The target was a pentapeptide repeat-containing protein from Streptomyces filipinensis.

Target sequence: MRIGGVLALEQVVQDAPEQATHAAQVLGHFVRDRAPPRPGYAPDGEPTPTDTSLPTIPEADVQVALTSLTRPKSRAHVDQSEMLSFATLYLAGARLFGADLTRADLSWANLTDVPGLTPEQVRSARINAETVLPPNIRTAVGLSTT

Starting minibinder: SMTEKKINRHKKVLKFLFSVESQLEKKLSDPKAGLSKSTRRELKDALKGVQEFIRSFEKDLKRLKKKLKKERRSQ

Here is the predicted structure of the unmutated complex.
Amino acid sequence: MRIGGVLALEQVVQDAPEQATHAAQVLGHFVRDRAPPRPGYAPDGEPTPTDTSLPTIPEADVQVALTSLTRPKSRAHVDQSEMLSFATLYLAGARLFGADLTRADLSWANLTDVPGLTPEQVRSARINAETVLPPNIRTAVGLSTT
Amino acid sequence: SMTEKKINRHKKVLKFLFSVESQLEKKLSDPKAGLSKSTRRELKDALKGVQEFIRSFEKDLKRLKKKLKKERRSQ
Repeated sequence: MRIGGVLALEQVVQDAPEQATHAAQVLGHFVRDRAPPRPGYAPDGEPTPTDTSLPTIPEADVQVALTSLTRPKSRAHVDQSEMLSFATLYLAGARLFGADLTRADLSWANLTDVPGLTPEQVRSARINAETVLPPNIRTAVGLSTT
Repeated sequence: SMTEKKINRHKKVLKFLFSVESQLEKKLSDPKAGLSKSTRRELKDALKGVQEFIRSFEKDLKRLKKKLKKERRSQ
């Protein structure tokens, strides 16, 4: 059901690029509501369970929203004051091939096992020492432990 | 105030979502559209998805309005 809504918004932006900021606000809110919080960052302060309760890849509706949110053509029309935030989210296994992560907030996000993630994508985003990245990407971007 | 800014942002997003909902409803009701069975199914699924987004934002807007009311009573 929600996948159809995501695709509808994507089509609206294709037909009317000036609506891209509104679509991004909807899809960003959806992702933050639906994606699991990274362990230790539960909204009510309670610890999340261990990794055994977390998905190995995002739910299909979350993945479709991530793809739409980060599509370079769509992002080009989003108001630059609109921050794309995945901060503190558990996004292990997300598919981000060709995604535009420019100025996206990945602080404390978990991007374990994200296939096709590139150093360039990560360098364009906001990260911190707590951001979990695939090891080859972490090494390539020189992420410190400070 | 920050809460007022968030409320205004949610209202603008809801107006946009209602516009998308209306566009989908018009496509589904248009006798001249000649929609295939699979296209009609896709549009119905899209409409349900947009309606879920509307409900999510309406719920959050209600929460923000309560928060603003409490803030004003504390001032």

All structures and binding changes described here were predicted by computer, not measured.

## Variant 1

The mutations p.Glu52Ala/p.Ser56Asn both fell in the binder's second helix. Glu52 had formed a salt bridge with target Arg2, while Ser56 had only grazed target His29 and Asp33.

The pair was predicted to impair binding severely, and the starting design was retained. The variant could not be placed reliably on the target. Alanine cannot pair with arginine's positive charge, so the missing salt bridge was a plausible cause, though Asn56 may have contributed.

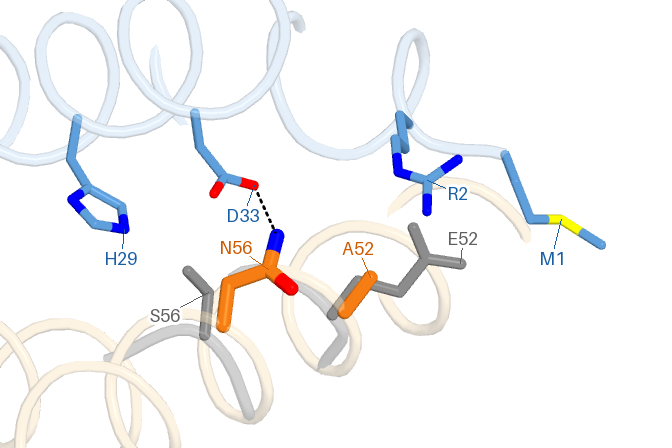
Binder mutations p.Glu52Ala/p.Ser56Asn, with old side chains in gray, new ones in orange, and target residues including Arg2, His29 and Asp33 in blue. Each close-up shows one of several predicted models, with close polar atoms joined by dashes; only those that persist from model to model count as bonds in the text.

## Variant 2

In p.Lys12Ser/p.Gly49Thr, each binder helix received a mutation. Lys12 had brushed target His22, and Gly49 had lightly touched target Met1, Arg2 and Gly5.

Predicted binding improved, making this the best design so far. Ser12 formed a hydrogen bond with target His22, and Thr49 settled against target Arg2 and Gly5. A short hydroxyl side chain may suit the histidine ring better than a long, flexible lysine, but either mutation could have supplied the gain.

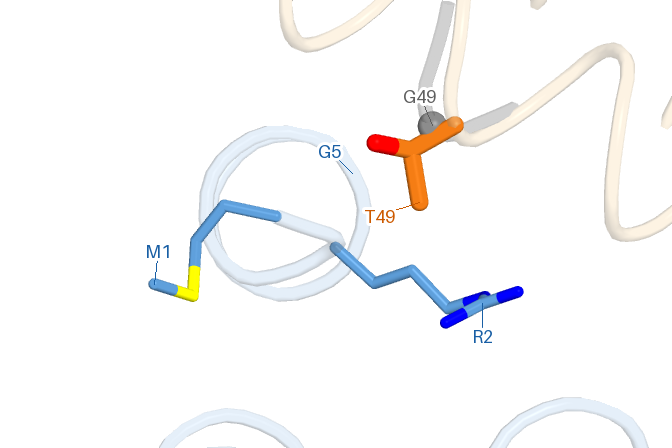
The p.Gly49Thr mutation beside target Met1, Arg2 and Gly5.

## Variant 3

Next came p.Ser12Arg/p.Phe16Trp/p.Ser56Ile/p.Phe57Pro. Binder Phe16 had nestled among target Leu9, Val12, Gln19, His22, Ala23 and Val26, and Phe57 against target Val26 and His29. The serines had provided the His22 hydrogen bond and light contact with His29 and Asp33.

Modelled binding was greatly impaired, so none was kept. No dependable complex emerged. Tryptophan may have been too bulky for the Phe16 site, and proline probably disturbed the second helix while removing an aromatic contact.

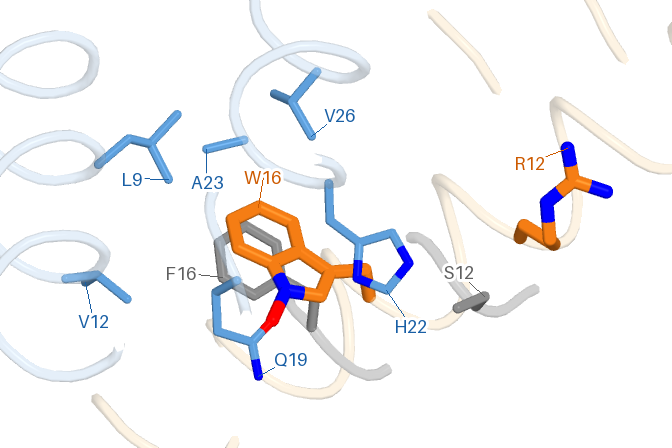
Mutations p.Ser12Arg/p.Phe16Trp with target Leu9, Val12, Gln19, His22, Ala23 and Val26.

## Variant 4

The set p.Ser12Lys/p.Thr49Gly/p.Gln51Glu/p.Glu71Leu restored the original residues facing target His22, Arg2 and Gly5. It also replaced binder Gln51 and Glu71, neither of which had consistently reached the target.

These mutations were predicted to impair binding sharply and were discarded. Lys12 made no lasting contact, Gly49 only skimmed the target, and binder Val20 lost its packing against target Leu9. Losing the His22 hydrogen bond may have loosened the first helix.

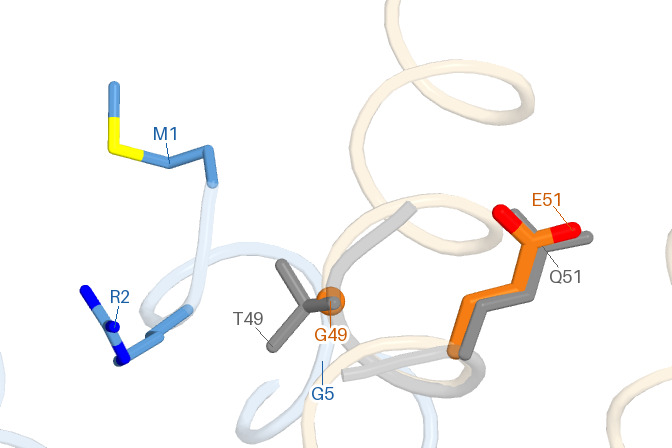
Mutations p.Thr49Gly/p.Gln51Glu shown with target Met1, Arg2 and Gly5.

## Variant 5

Neighbors on the first helix changed in p.Ser12Gln/p.Val13Thr. Binder Ser12 had hydrogen-bonded to target His22, and Val13 had rested against target Gln25.

The model predicted impaired binding, and the best design so far stood. Thr13 gained a hydrogen bond to Gln25, but Gln12 hardly engaged His22. Glutamine was perhaps too long to reproduce serine's geometry, and the new bond need not have helped, since polar groups must shed water to pair up.

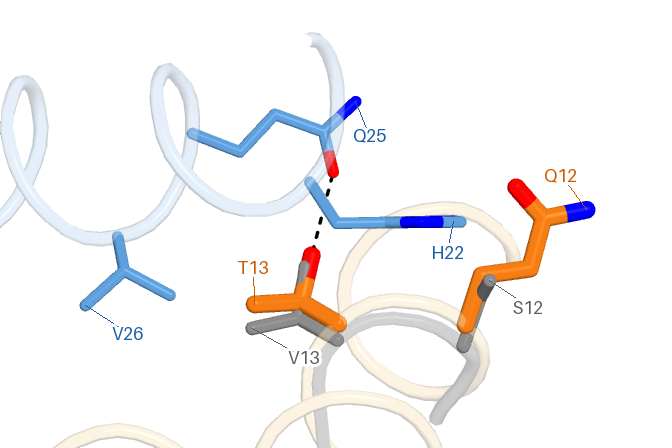
Mutations p.Ser12Gln/p.Val13Thr near target His22, Gln25 and Val26.

## Variant 6

This variant carried p.Thr3Ile/p.Ser12Gly/p.Ser56Val/p.Asp60Glu. Binder Thr3 had no regular partner, Ser12 had bonded to target His22, and Ser56 and Asp60 had both grazed target His29.

Predicted binding was impaired, and the set was dropped. Val56 now packed against His29, but Glu60 lost touch with the target and Gly12 only brushed His22. The added packing apparently could not offset the other changes, among them the loss of the Ser12 hydroxyl.

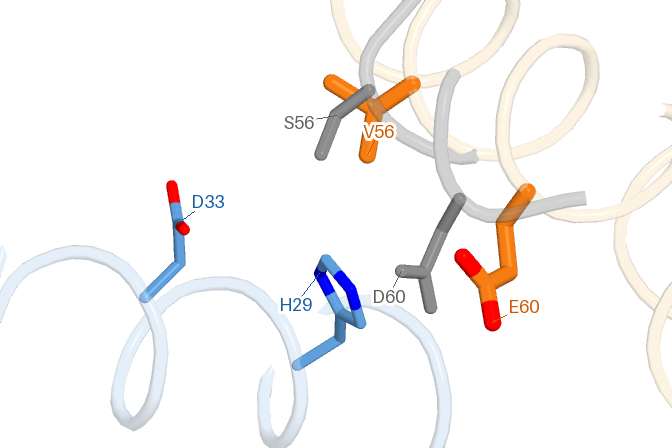
Mutations p.Ser56Val/p.Asp60Glu with target His29 and Asp33.

## Variant 7

Two side chains on the second helix shrank in p.Ala46Gly/p.Lys48Ala. Ala46 had sat against target Gly4, whereas Lys48 had made no persistent contact.

Binding was predicted to stay about the same, and neither mutation was adopted. Gly46 kept a faint contact with target Gly4 and Gly5, and Ala48 stayed off the interface. The Ala46 methyl group therefore seemed to contribute little.

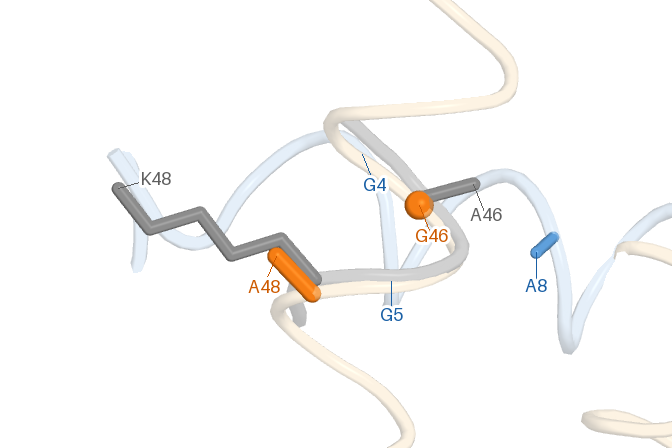
Mutations p.Ala46Gly/p.Lys48Ala alongside target Gly4, Gly5 and Ala8.

## Variant 8

With p.Arg9Tyr/p.Phe16Leu, the changes returned to the first helix. Binder Arg9 had lain against target Gln25 and formed a salt bridge with target Glu82, while Phe16 had filled the patch around target Ala23.

A large impairment in predicted binding ruled the pair out, and the binder's position became uncertain. Tyrosine lacks the charge to pair with Glu82, and leucine offers less surface than phenylalanine, so either loss could have been responsible.

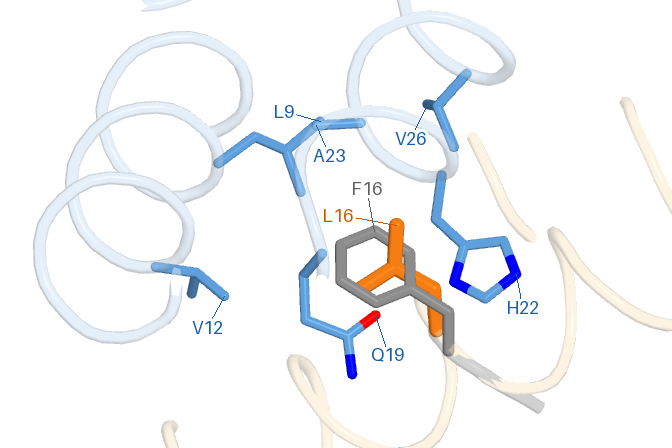
The p.Phe16Leu mutation overlaid on the earlier pose, among target residues including Leu9, His22 and Val26.

## Variant 9

The mutations p.Leu17Val/p.Glu52Asp/p.Phe53Asn/p.Phe57Met spanned both helices. Binder Leu17, Phe53 and Phe57 had converged on target Val26, with Phe53 also reaching target Leu9 and Phe30, and Phe57 reaching His29. Glu52 had paired with target Arg2.

Together they were predicted to impair binding badly, and were not retained. The model found no convincing arrangement. Polar asparagine was probably a poor match for the hydrophobic patch, and shorter side chains at 17 and 52 may have fallen short of their partners.

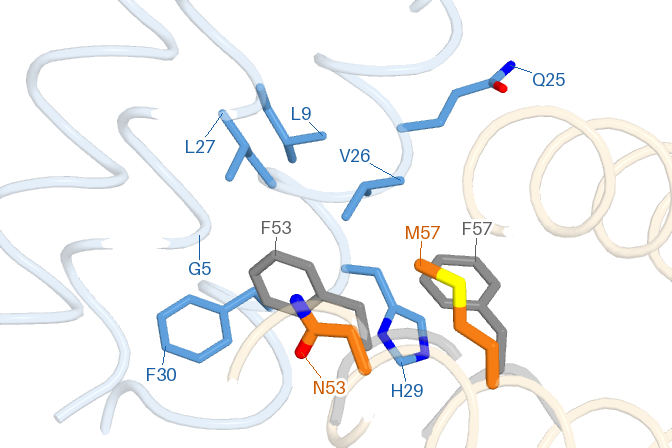
Mutations p.Phe53Asn/p.Phe57Met superimposed on the earlier pose, with target residues including Leu9, Val26, His29 and Phe30.

## Variant 10

In p.Arg9Phe/p.Ala46Leu/p.Glu52Lys/p.Phe57His, the binder's partners for target Glu82 and Arg2 were replaced. So were Ala46, which had touched target Gly4, and Phe57, which had covered target Val26 and His29.

Computed binding was heavily impaired, leaving the best design so far in place. No trustworthy structure was available to explain why. Neither salt bridge remained chemically possible, however, and Lys52 may have repelled Arg2 while Leu46 crowded Gly4.

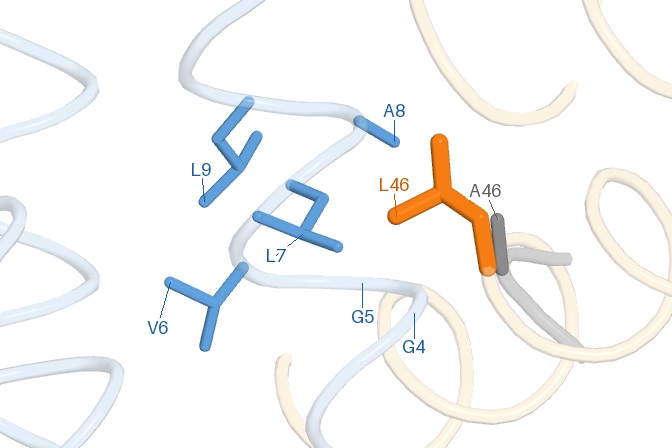
The p.Ala46Leu mutation laid over the earlier pose, beside target Gly4 through Leu9.

## Variant 11

The combination p.Arg9Thr/p.Phe16Val/p.Glu52Met/p.Phe57Gln also changed the residues paired with target Glu82 and Arg2, along with two binder phenylalanines that had flanked target Val26.

It was predicted to impair binding drastically and was set aside. Its contacts could not be assigned with confidence. Removing both charges and two aromatic rings probably cost electrostatic attraction and hydrophobic burial at once, though their shares could not be separated.

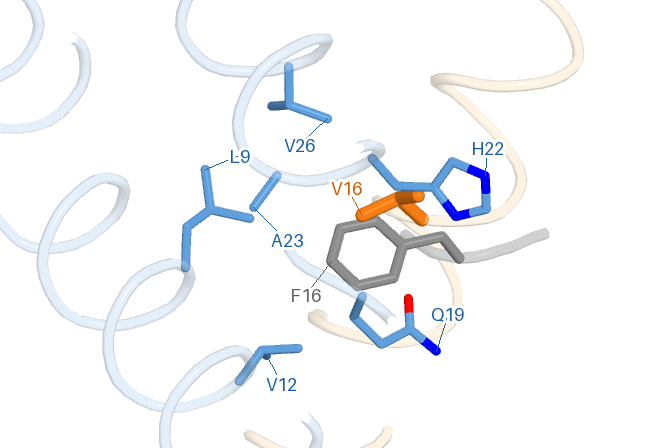
The p.Phe16Val mutation amid target Leu9, Val12, Gln19, His22, Ala23 and Val26.

## Variant 12

One hydroxyl was removed and another added in p.Ser12Gly/p.Phe57Tyr. Binder Ser12 had bonded to target His22, and Phe57 had leaned on target Val26 and His29.

The exchange impaired predicted binding and went no further. Tyr57 preserved the ring's contacts and added a hydrogen bond to the backbone of target Gln25, while Gly12 scarcely met His22. As in variant 6, glycine was a reasonable suspect, since it has no side chain to bond with and tends to destabilize helices.

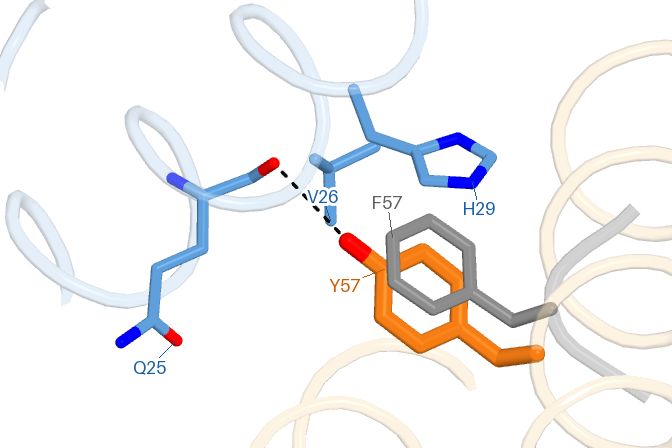
The p.Phe57Tyr mutation next to target Gln25, Val26 and His29.

## Variant 13

The next set was p.Ser12Glu/p.Val20Ala/p.Ala46Thr/p.Phe53Leu. Binder Ser12 and Ala46 had contacted target His22 and Gly4, respectively. Val20 had met target Leu9 and Val12, and Phe53 had pressed against target Leu9, Val26 and Phe30.

Binding was predicted to be strongly impaired, so the set was rejected. The model could not settle on a bound orientation. Smaller side chains at 20 and 53 may have left target Leu9 poorly covered, compounding the replacement of Ser12.

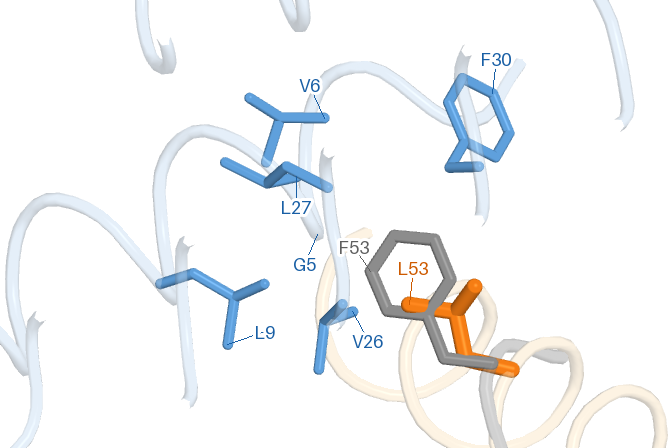
The p.Phe53Leu mutation mapped onto the earlier pose, with target residues including Leu9, Val26 and Phe30.

## Variant 14

Of the binder residues changed in p.Ala33Val/p.Ser38Lys/p.Thr49Gly/p.Lys66Arg, only Thr49 had steadily touched the target, at Arg2 and Gly5. Ala33 lay in the loop, and Ser38 and Lys66 in the second helix.

This variant was predicted to improve binding and became the best design so far. Gly49 merely grazed Arg2 and Gly5, and the other new residues had no stable partners, so the contacts did not explain the gain. Thr49 was dispensable here, hinting that Ser12 had mattered more in variants 2 and 4.

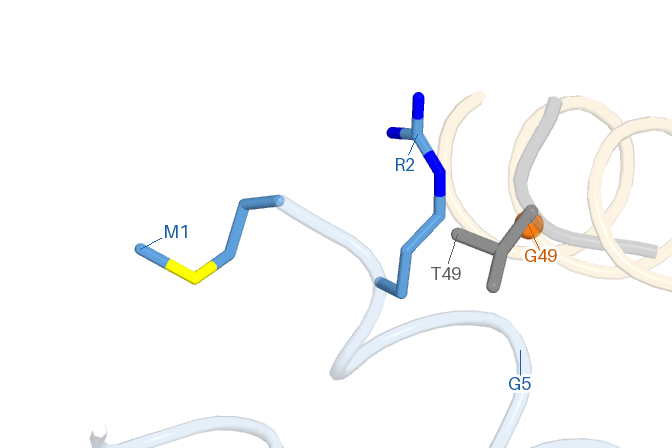
The p.Thr49Gly mutation near target Met1, Arg2 and Gly5.

## Variant 15

Built on that new design, p.Glu42Arg/p.Lys59Arg placed two arginines in the second helix. Neither original residue had maintained contact with the target.

Predicted binding was essentially unchanged, and the pair was not carried forward. The arginines also stayed clear of the target, which probably explains why even a charge reversal at binder position 42 was tolerated.

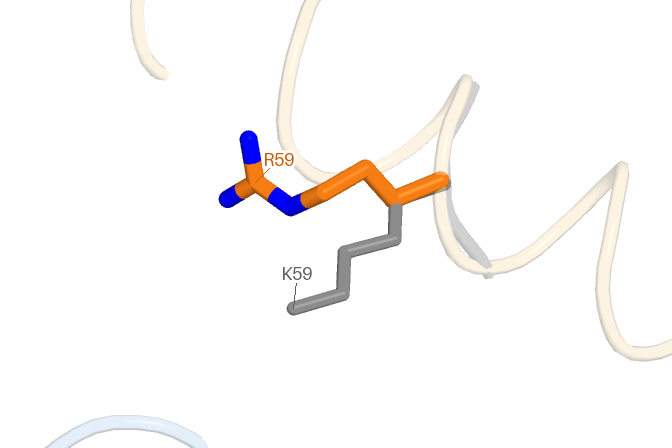
The p.Lys59Arg mutation, with no target residue near enough to show.

## Variant 16

The mutations p.Arg9Lys/p.Ser12Asp/p.Leu17Arg/p.Asp60Glu fell mostly in the first helix. Binder Arg9 had paired with target Glu82, Ser12 with His22 and Leu17 with Val26, while Asp60 had just reached target His29.

The predicted result was a major impairment of binding, and none was accepted. The complex was too uncertain to interpret. Arginine at 17 probably pushed a charge into a hydrophobic region, and Lys9 and Asp12 may not have reproduced their predecessors' polar contacts.

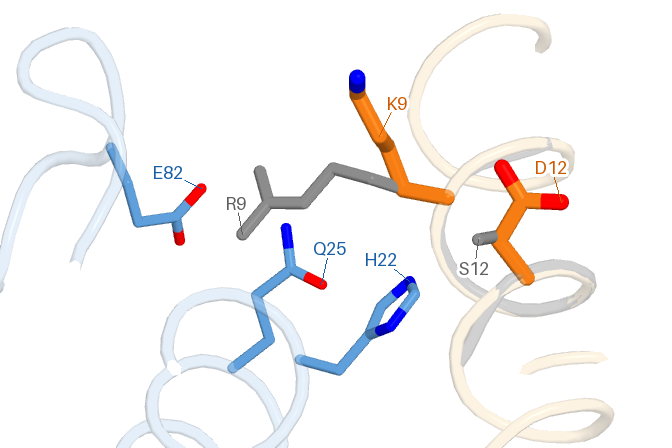
Mutations p.Arg9Lys/p.Ser12Asp overlaid on the earlier pose, with target His22, Gln25 and Glu82.

## Variant 17

In p.Ser12Ala/p.Val50Gly/p.Glu52Ala/p.Ser56Pro, alanines replaced the binder's partners for target His22 and Arg2. Val50 had lightly touched target Gly5 and Ala8, and Ser56 had skimmed target His29 and Asp33.

These changes were predicted to impair binding severely and were not kept. No credible binding mode was found. Beyond removing a hydrogen bond and a salt bridge, they put glycine and proline into the second helix, which may have distorted the support for binder Phe53 and Phe57.

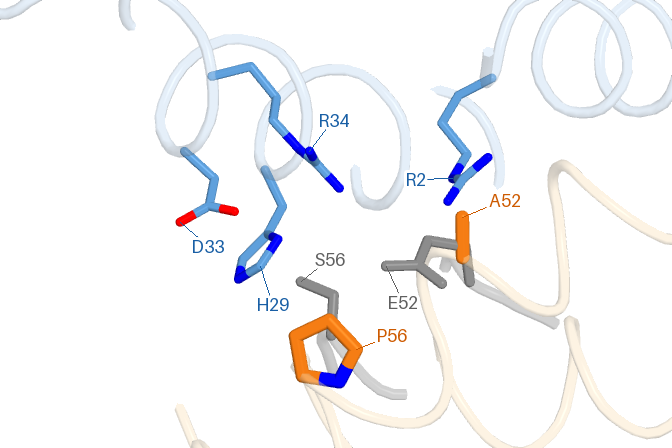
Mutations p.Glu52Ala/p.Ser56Pro placed on the earlier pose, with target Arg2, His29, Asp33 and Arg34.

## The final design and what the target favors

The best design overall was variant 14, which differed from the start by p.Lys12Ser/p.Ala33Val/p.Ser38Lys/p.Lys66Arg. Its predicted binding was greatly improved over the starting design, and its interface was modelled with confidence.

Final sequence: SMTEKKINRHKSVLKFLFSVESQLEKKLSDPKVGLSKKTRRELKDALKGVQEFIRSFEKDLKRLKRKLKKERRSQ

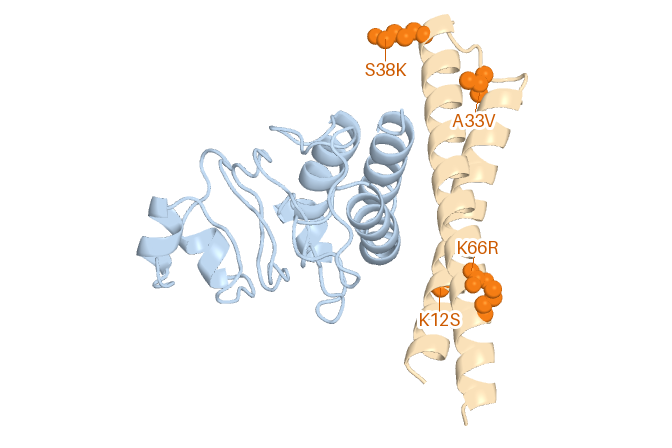
The final complex, with the target in pale blue, the binder in pale orange and side chains that differ from the start as orange spheres.

The predictions favored a hydrophobic center built from both binder helices. Phe16 filled the patch formed by target Leu9, Val12, Gln19, His22, Ala23 and Val26. Phe53 covered target Gly5, Val6, Leu9, Val26 and Phe30, and Phe57 met target Val26 and His29. Around these rings, the binder's aliphatic Val13, Leu17 and Val20 contacted target Gln25, Val26 and Val12, respectively.

They also favored specific polar partners on the binder: a positive Arg9 for target Glu82, a negative Glu52 for target Arg2, and the small hydroxyl of Ser12 for target His22. Every variant that replaced one of these had weaker predicted binding, although each carried other mutations too.

With the same caveat, the predictions argued against shrinking the phenylalanines, enlarging Phe16, placing charged or strongly polar residues in the hydrophobic center, and putting proline in the second helix. Binder positions away from the interface, such as 33, 38, 42, 48, 59 and 66, left more room for change.